# Editing a minibinder against a bacterial secondary thiamine-phosphate synthase enzyme

The starting design is a 92-residue minibinder that rests its second and third helices against a bacterial secondary thiamine-phosphate synthase enzyme. All structures and binding outcomes here are computed, not measured.

Target sequence: MTAQFSRGMEITMTHEEKKTAKIVEELTMFFFALEASYIDTRIERRENEVTIRLEADFNPAFAEKLSHLDHYLNGQKNDGMGDIYWELAGSGDPGETSQLLLVGMMIDRAVIELGENRVKLTMYRSV

Starting binder: MTISEVIDKAEKKILKFLKKKGFSELSIEMFILLLKLIKKKYNDPKDREKIVRLVRRFMRLLLKKNGKDNKENIKIIEEIIDDLEKELKKLQ

Here is the predicted structure of the unmutated complex.
């Protein structure tokens, strides 16, 4: 294999790829804590943008934890603070709104479709 | 005192500052979250330098995000963080 081929496939994940993976990790743990029976995640990478789509159900008994999604996911982006929380990611309690705030600091915005027992998140991150 | 108790002492001082200077509820939530995560991850005296660095970096960014990174506010925060560092050094 050439060095170029090996570098493209096996060398390291970029900082941006690691952040995307952490966002998915935090949300997956959050929805497992809300007793999701399914979590569907799609990551779409484009030249200047990553889109993270998540659809999940949840136990309606936990609906209050989702009542403020816009508050936590939008308007919070700060790359410097996001890097601090990224170092601390995975340390929090599952199902806490703190996981949503951590995600919100790492994304540019979210489009939220909240139903009675289902949620659809489309999250955009410029790269 | 434990690391957690030392951090809690600094937390109270910084929360008083944030409330007095009119920081938003969200800013206060972000700060409380930071310290909760730090206490869960860093519970050994060997981590004291990491704790101080993270708190200092966060507070500088929080002040800047809120347009409150003036000289007076930075001095107040740095004095609290210096006290935190001193108290953590006493834990061996």

Binder helix 2 lays M30, L33, L34 and L37 around the target's Y85, while its K36 and K40 form salt bridges with target loop residue D93. Helix 3 covers the target's M81 and I84, and between the helices, binder Y42 hydrogen-bonds to target E87. Every edit is to the binder, and each variant is built from and compared with the reference, the best design so far.

1. How does E29→Y change affinity for the target? Prediction: it probably lowers it. On helix 2, glutamate only grazes target H71 and Y72, whereas tyrosine lies against target S98 and L101. Binder L33 loses target S98 and binder M30 loses target M81, suggesting that the ring makes its contacts at its neighbours' expense.

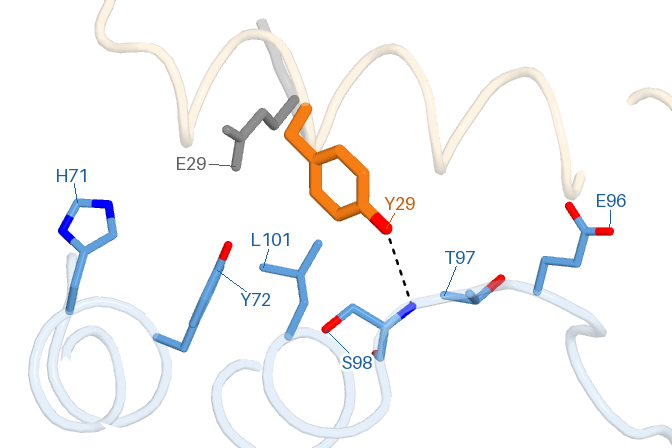
E29→Y, with the old side chain gray, the new one orange, and target residues including H71, Y72, S98 and L101 blue. Only one of the repeated predictions is pictured each time, with dashes for its possible hydrogen bonds; a bond that most other predictions lack is treated as absent in the text.

2. Do F31→Q and F58→V favour binding or disfavour it? Prediction: they strongly disfavour it. In the reference, F31 brushes target Y85 and F58 nestles among target M81, I84 and Y85. The variant cannot be placed reliably. Valine may be too small for that hydrophobic patch, though either edit could be responsible.

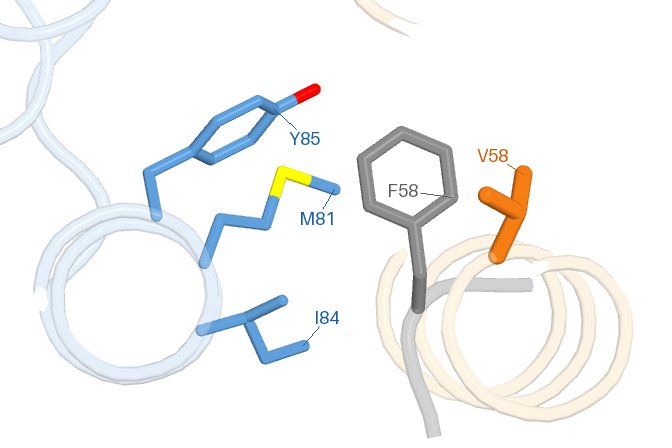
F58→V beside target M81, I84 and Y85, with the variant overlaid on the earlier pose.

3. Is binding gained or reduced with M30→I and F58→W? Prediction: gained. Isoleucine gives up target M81 and M105 but keeps L101 and the backbone hydrogen bond to target Y85, against which it now also rests. Tryptophan retains phenylalanine's partners and adds target M105, so the larger ring plausibly fills space that methionine vacates. Both edits enter the reference.

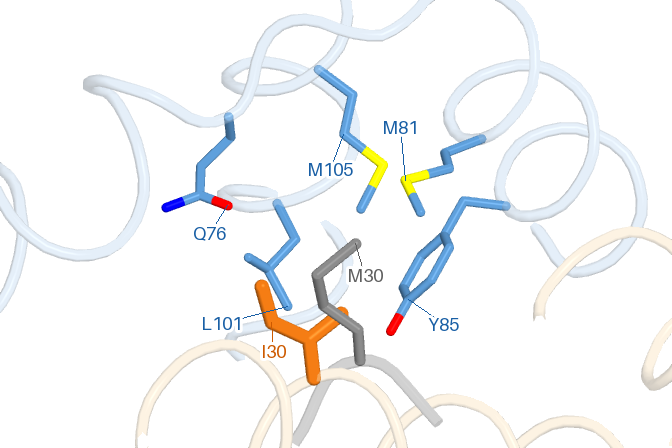
M30→I among target M81, Y85, L101 and M105.

4. What do D47→F and L61→K do to complex formation? Prediction: it is strongly disfavoured. Position 47, previously without a steady partner, meets target I84, E87 and L88. Lysine trades leucine's contacts with target G80 and M81 for a salt bridge to target D79 and a hydrogen bond to the Q76 backbone. The binder shifts and its I30 loses the bond to target Y85, so new contacts need not mean a better fit.

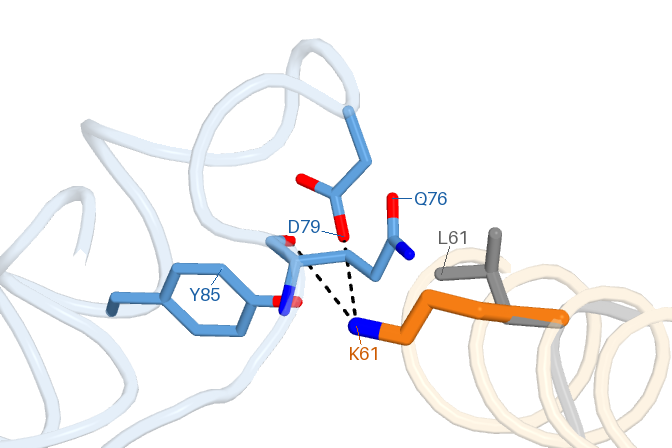
L61→K near target Q76, D79 and Y85, with the old binder overlaid on the new pose.

5. Would E49→K and L61→K disrupt binding? Prediction: yes, severely. Position 49 has no lasting target contact either way. K61 leaves target M81 and only skims G80, which points to lost hydrophobic cover, although the charge reversal at 49 may also matter.

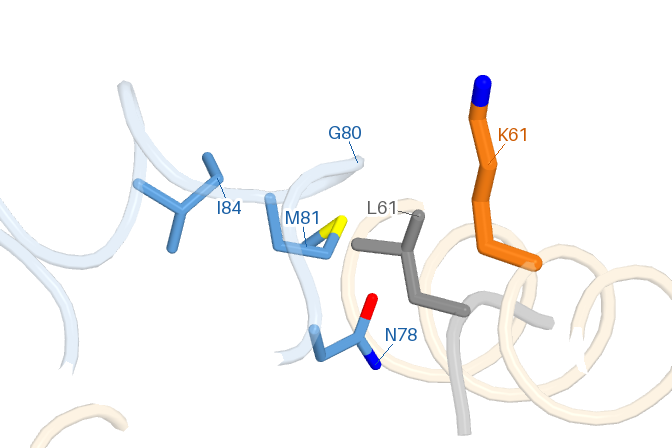
L61→K beside target G80 and M81.

6. Is binding diminished in the variant with K40→Y and D47→F? Prediction: yes, greatly. In the reference, K40 bonds to the target's S91 backbone and pairs with its D93, while binder D47 has no regular partner. Tyrosine cannot supply that salt bridge, a possible cause, but the variant has no dependable arrangement to inspect.

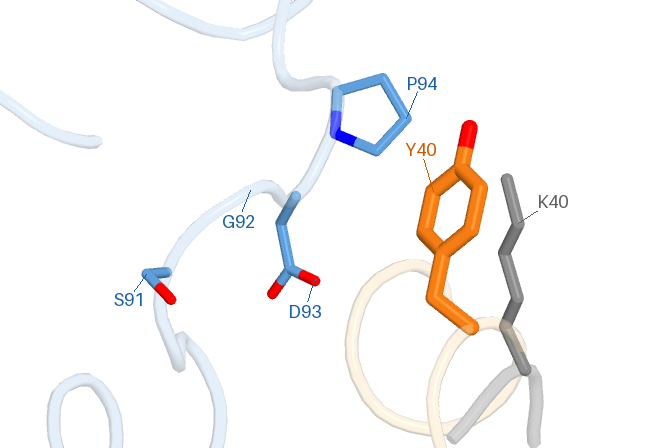
K40→Y beside target S91, G92, D93 and P94.

7. How do L34→V and L37→V change affinity? Prediction: they probably lower it sharply. Both leucines touch target Y85, and L37 also reaches target L88 and S91. The variant's placement is uncertain. Valine is shorter and less suited to helices, so these sites may need leucine's reach or its helical preference.

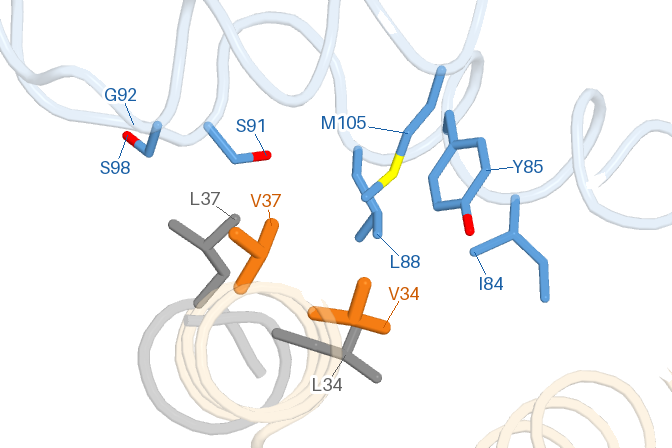
L34→V and L37→V near target Y85, L88 and S91.

8. Do L26→E and L54→F favour binding or disfavour it? Prediction: they disfavour it. Glutamate keeps target H71 and hydrogen-bonds to Q76, but loses Y72. Phenylalanine stays against target E87 while exchanging I84 for L88. Binder E29 also stops resting on target Y72, so uncovering that ring may contribute.

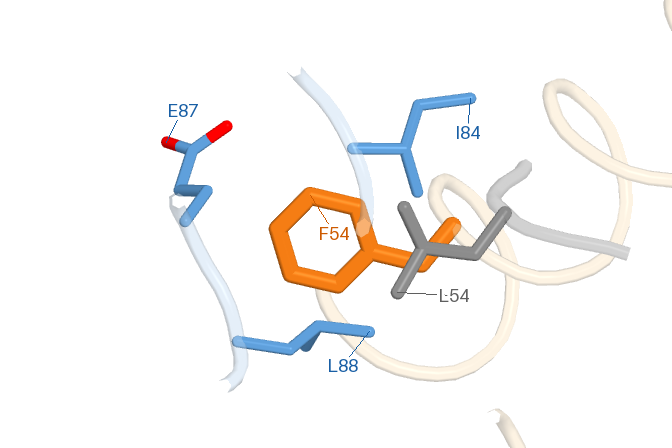
L54→F beside target I84, E87 and L88.

9. Is binding gained or reduced with L34→V and R57→M? Prediction: much reduced. Valine loses leucine's hold on target Y85, while methionine keeps arginine's contact with target I84 and adds M81. Shortening residue 34 looks the likelier cause, consistent with variant 7, though neither variant isolates it.

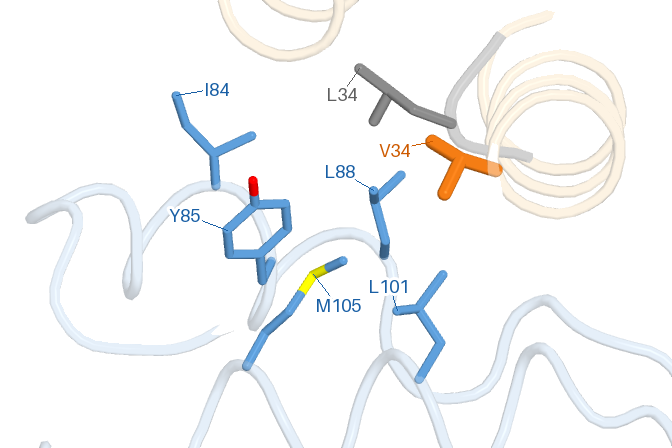
L34→V near target I84, Y85 and L88.

10. What does L62→N do to complex formation? Prediction: it is disfavoured. Leucine on helix 3 sits against target M81, whereas asparagine merely brushes target Q76 and D79. A small polar amide is presumably a poor partner for methionine's greasy side chain.

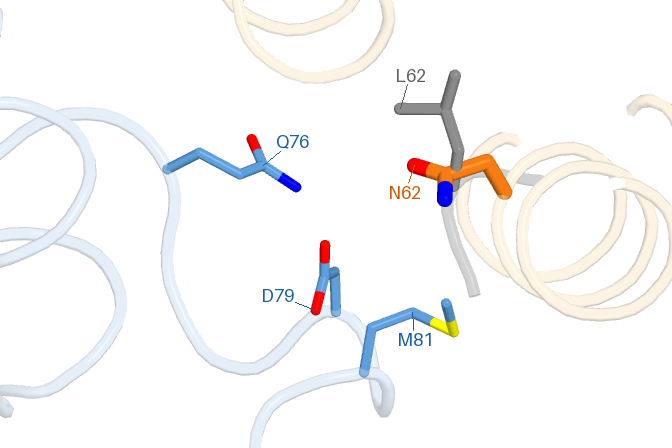
L62→N near target Q76, D79 and M81.

11. Would L33→V and Q92→N disrupt binding? Prediction: no, they enhance it. The reference's L33 touches target T97, while valine meets target Y85, S98 and L101. The binder's terminal residue 92 makes no steady contact in either form, so a snugger fit at 33 is the likelier, unproven, explanation. Both edits are carried forward.

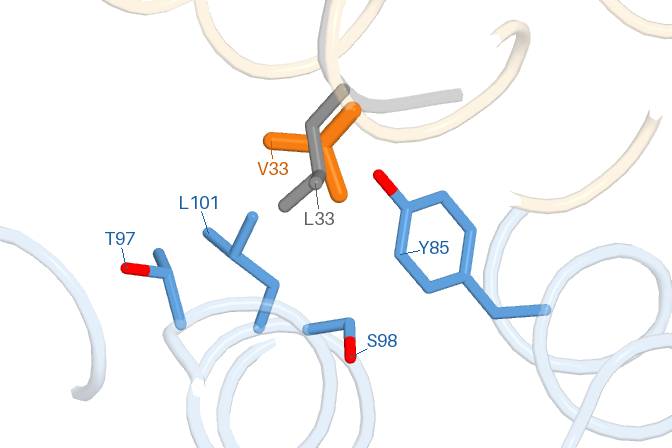
L33→V among target Y85, T97, S98 and L101.

12. Is binding diminished in the Y42→R variant? Prediction: yes, greatly. Tyrosine hydrogen-bonds to target E87 and leans on L88. Arginine bonds to the backbone of both, forming no salt bridge despite its charge. Binder L37 also loses target L88, suggesting that this site benefits from a ring offering nonpolar surface alongside a hydrogen bond.

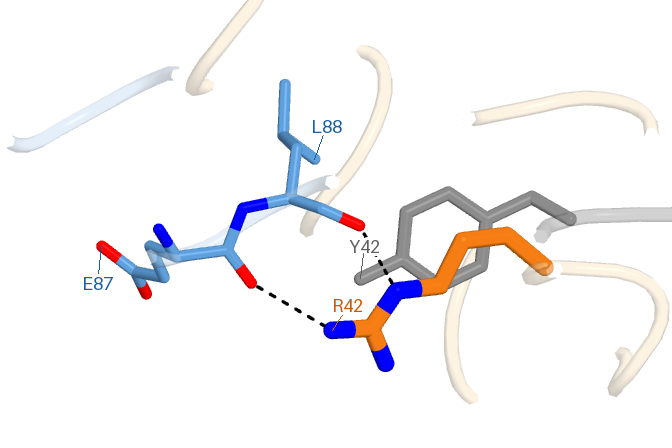
Y42→R beside target E87 and L88.

13. How do L34→F and K40→Y change affinity? Prediction: they probably lower it substantially. Residue 34 moves from target Y85 to I84 and L88, and residue 40 swaps its salt bridge with target D93 for contact with S91. The rings apparently fail to repay what is lost, though their effects cannot be separated.

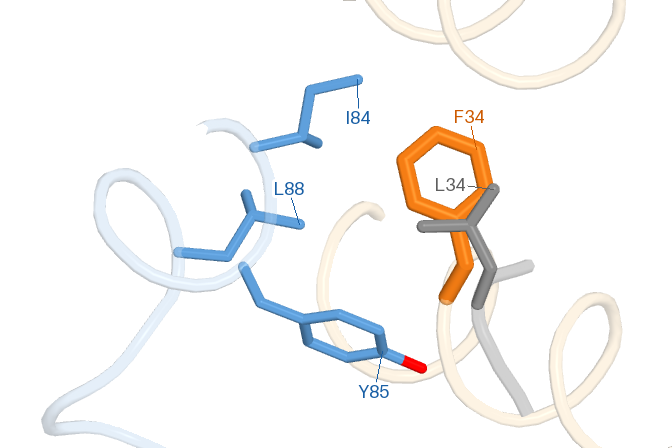
L34→F among target I84, Y85 and L88.

14. Do K40→Y and L62→N favour binding or disfavour it? Prediction: they strongly disfavour it. Tyrosine lies against target G92 with no bridge to D93, and asparagine lets go of target M81. A charge pair and a hydrophobic contact vanish together, and both losses may count.

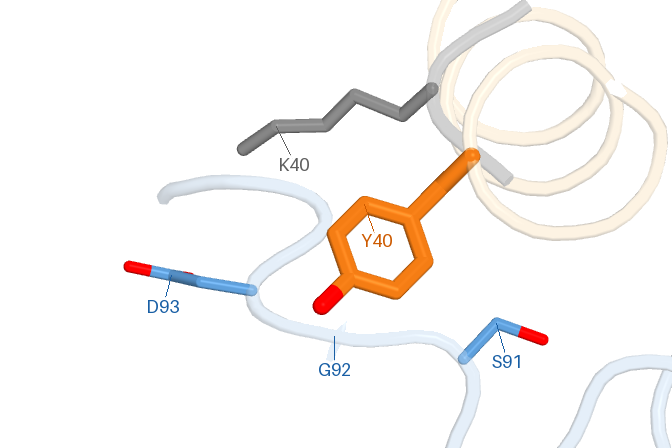
K40→Y near target S91, G92 and D93.

15. Is binding gained or reduced with L62→N alone on the present reference? Prediction: much reduced. Residue 62 again loses target M81, this time just grazing N78, and binder L34 and L37 come away from target Y85. Together with variant 10, this suggests that leucine here helps seat the wider interface.

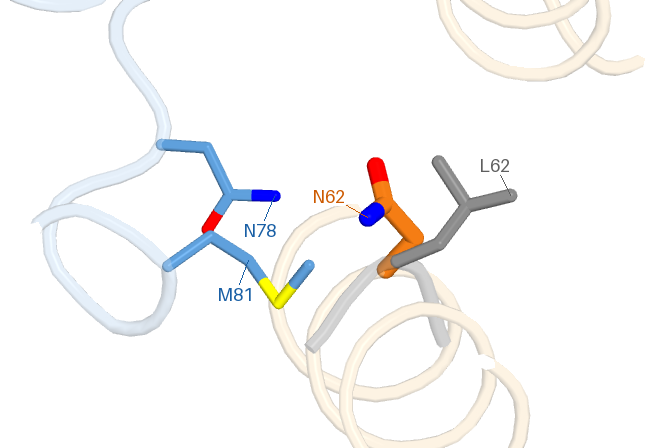
L62→N beside target N78 and M81.

16. What do L37→T and W58→L do to complex formation? Prediction: it is strongly disfavoured. Of target Y85, L88, S91 and S98, threonine keeps only L88. Of target M81, I84, Y85 and M105, the new leucine keeps only M81. Both smaller side chains withdraw from Y85, probably leaving the centre of the interface underfilled.

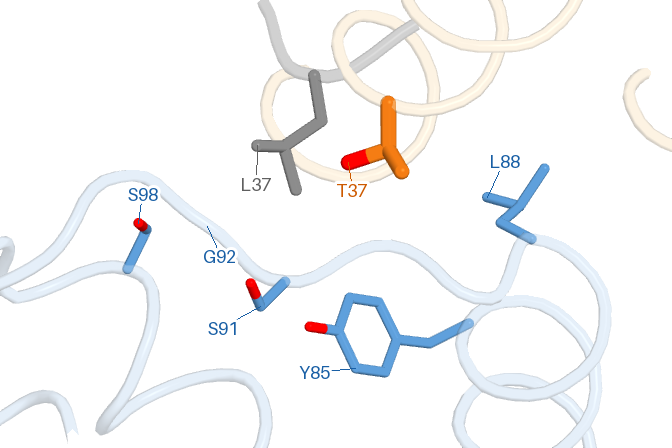
L37→T near target Y85, L88, S91 and S98.

17. Would L61→K alone disrupt binding? Prediction: yes, severely. Leucine rests on target G80 and M81. Lysine still touches M81 and bonds to the G80 backbone, so local contacts explain little. Farther off, binder E29 loses target Y72 and binder I30 loses its bond to target Y85, hinting that a charge here unsettles how helix 2 sits.

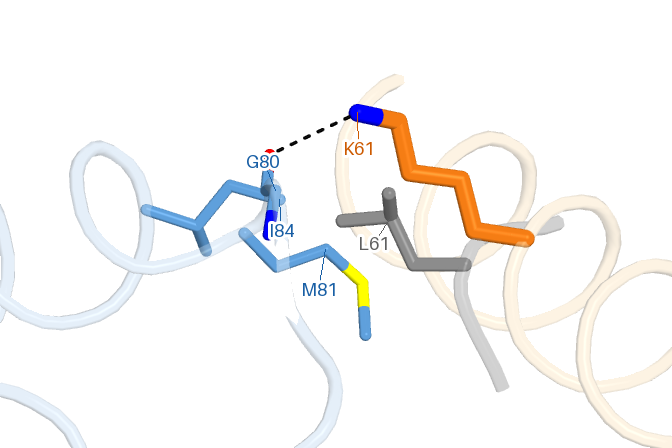
L61→K beside target G80, M81 and I84.

18. Is binding diminished in the V55→L variant? Prediction: no, it is enhanced. Neither side chain steadily touches the target, so contacts do not explain the gain. Leucine may stabilise helix 3 or fill the binder's interior better. The edit joins the reference.

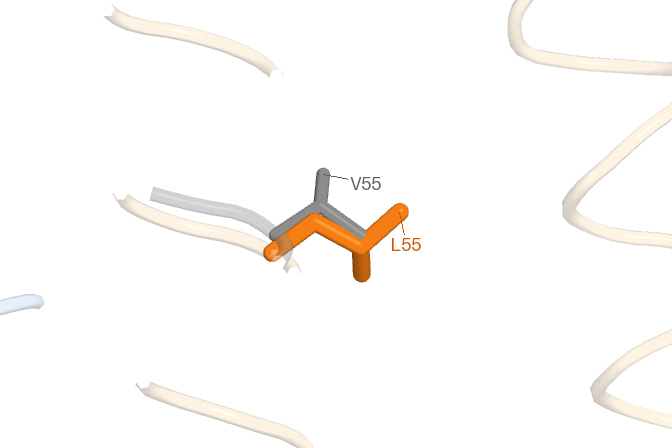
V55→L, with no target residue near enough to draw.

19. How do E29→W and L34→F change affinity? Prediction: they probably lower it sharply. Glutamate rests on and hydrogen-bonds to target Y72, whereas tryptophan only skims target L101. Phenylalanine again leaves target Y85 for I84 and L88. Either ring may be too bulky to preserve the original fit.

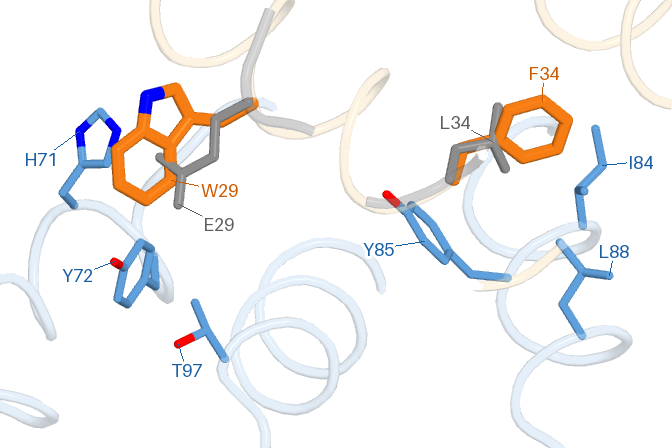
E29→W and L34→F with target Y72, I84, Y85 and L88.

The best design is variant 18, which carries M30→I, L33→V, V55→L, F58→W and Q92→N and is predicted to bind far better than the start.

Final binder: MTISEVIDKAEKKILKFLKKKGFSELSIEIFIVLLKLIKKKYNDPKDREKIVRLLRRWMRLLLKKNGKDNKENIKIIEEIIDDLEKELKKLN

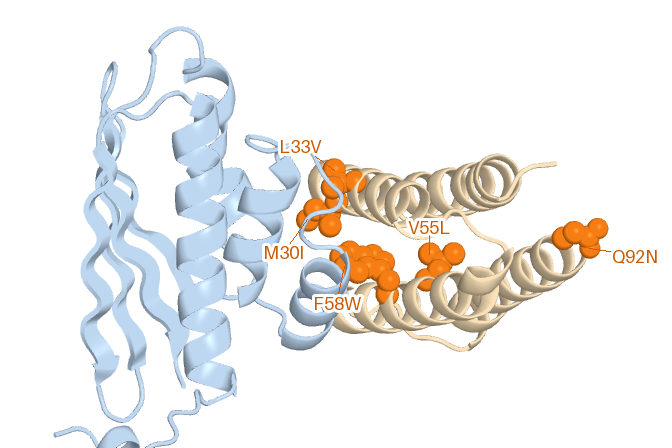
The final complex, with the target pale blue, the binder pale orange and side chains that differ from the start as orange spheres.

The predictions favour a closely fitted hydrophobic surface over the target's M81, I84, Y85, L88 and L101. On binder helix 2, that means compact branched side chains at 30 and 33 and leucines at 34 and 37. On helix 3, it means a large aromatic at 58, leucines at 61 and 62 against target M81, and leucine at 55, away from direct contact. Around this core they favour polar links from binder E29 to target Y72, binder K40 to target D93 and binder Y42 to target E87.

The clearest things to avoid, each predicted to weaken binding alone, are tyrosine at 29, arginine at 42, lysine at 61 and asparagine at 62. Paired edits also argue, less directly, against resizing residue 34, shrinking 37 or 58, and giving up the positive charge at 40.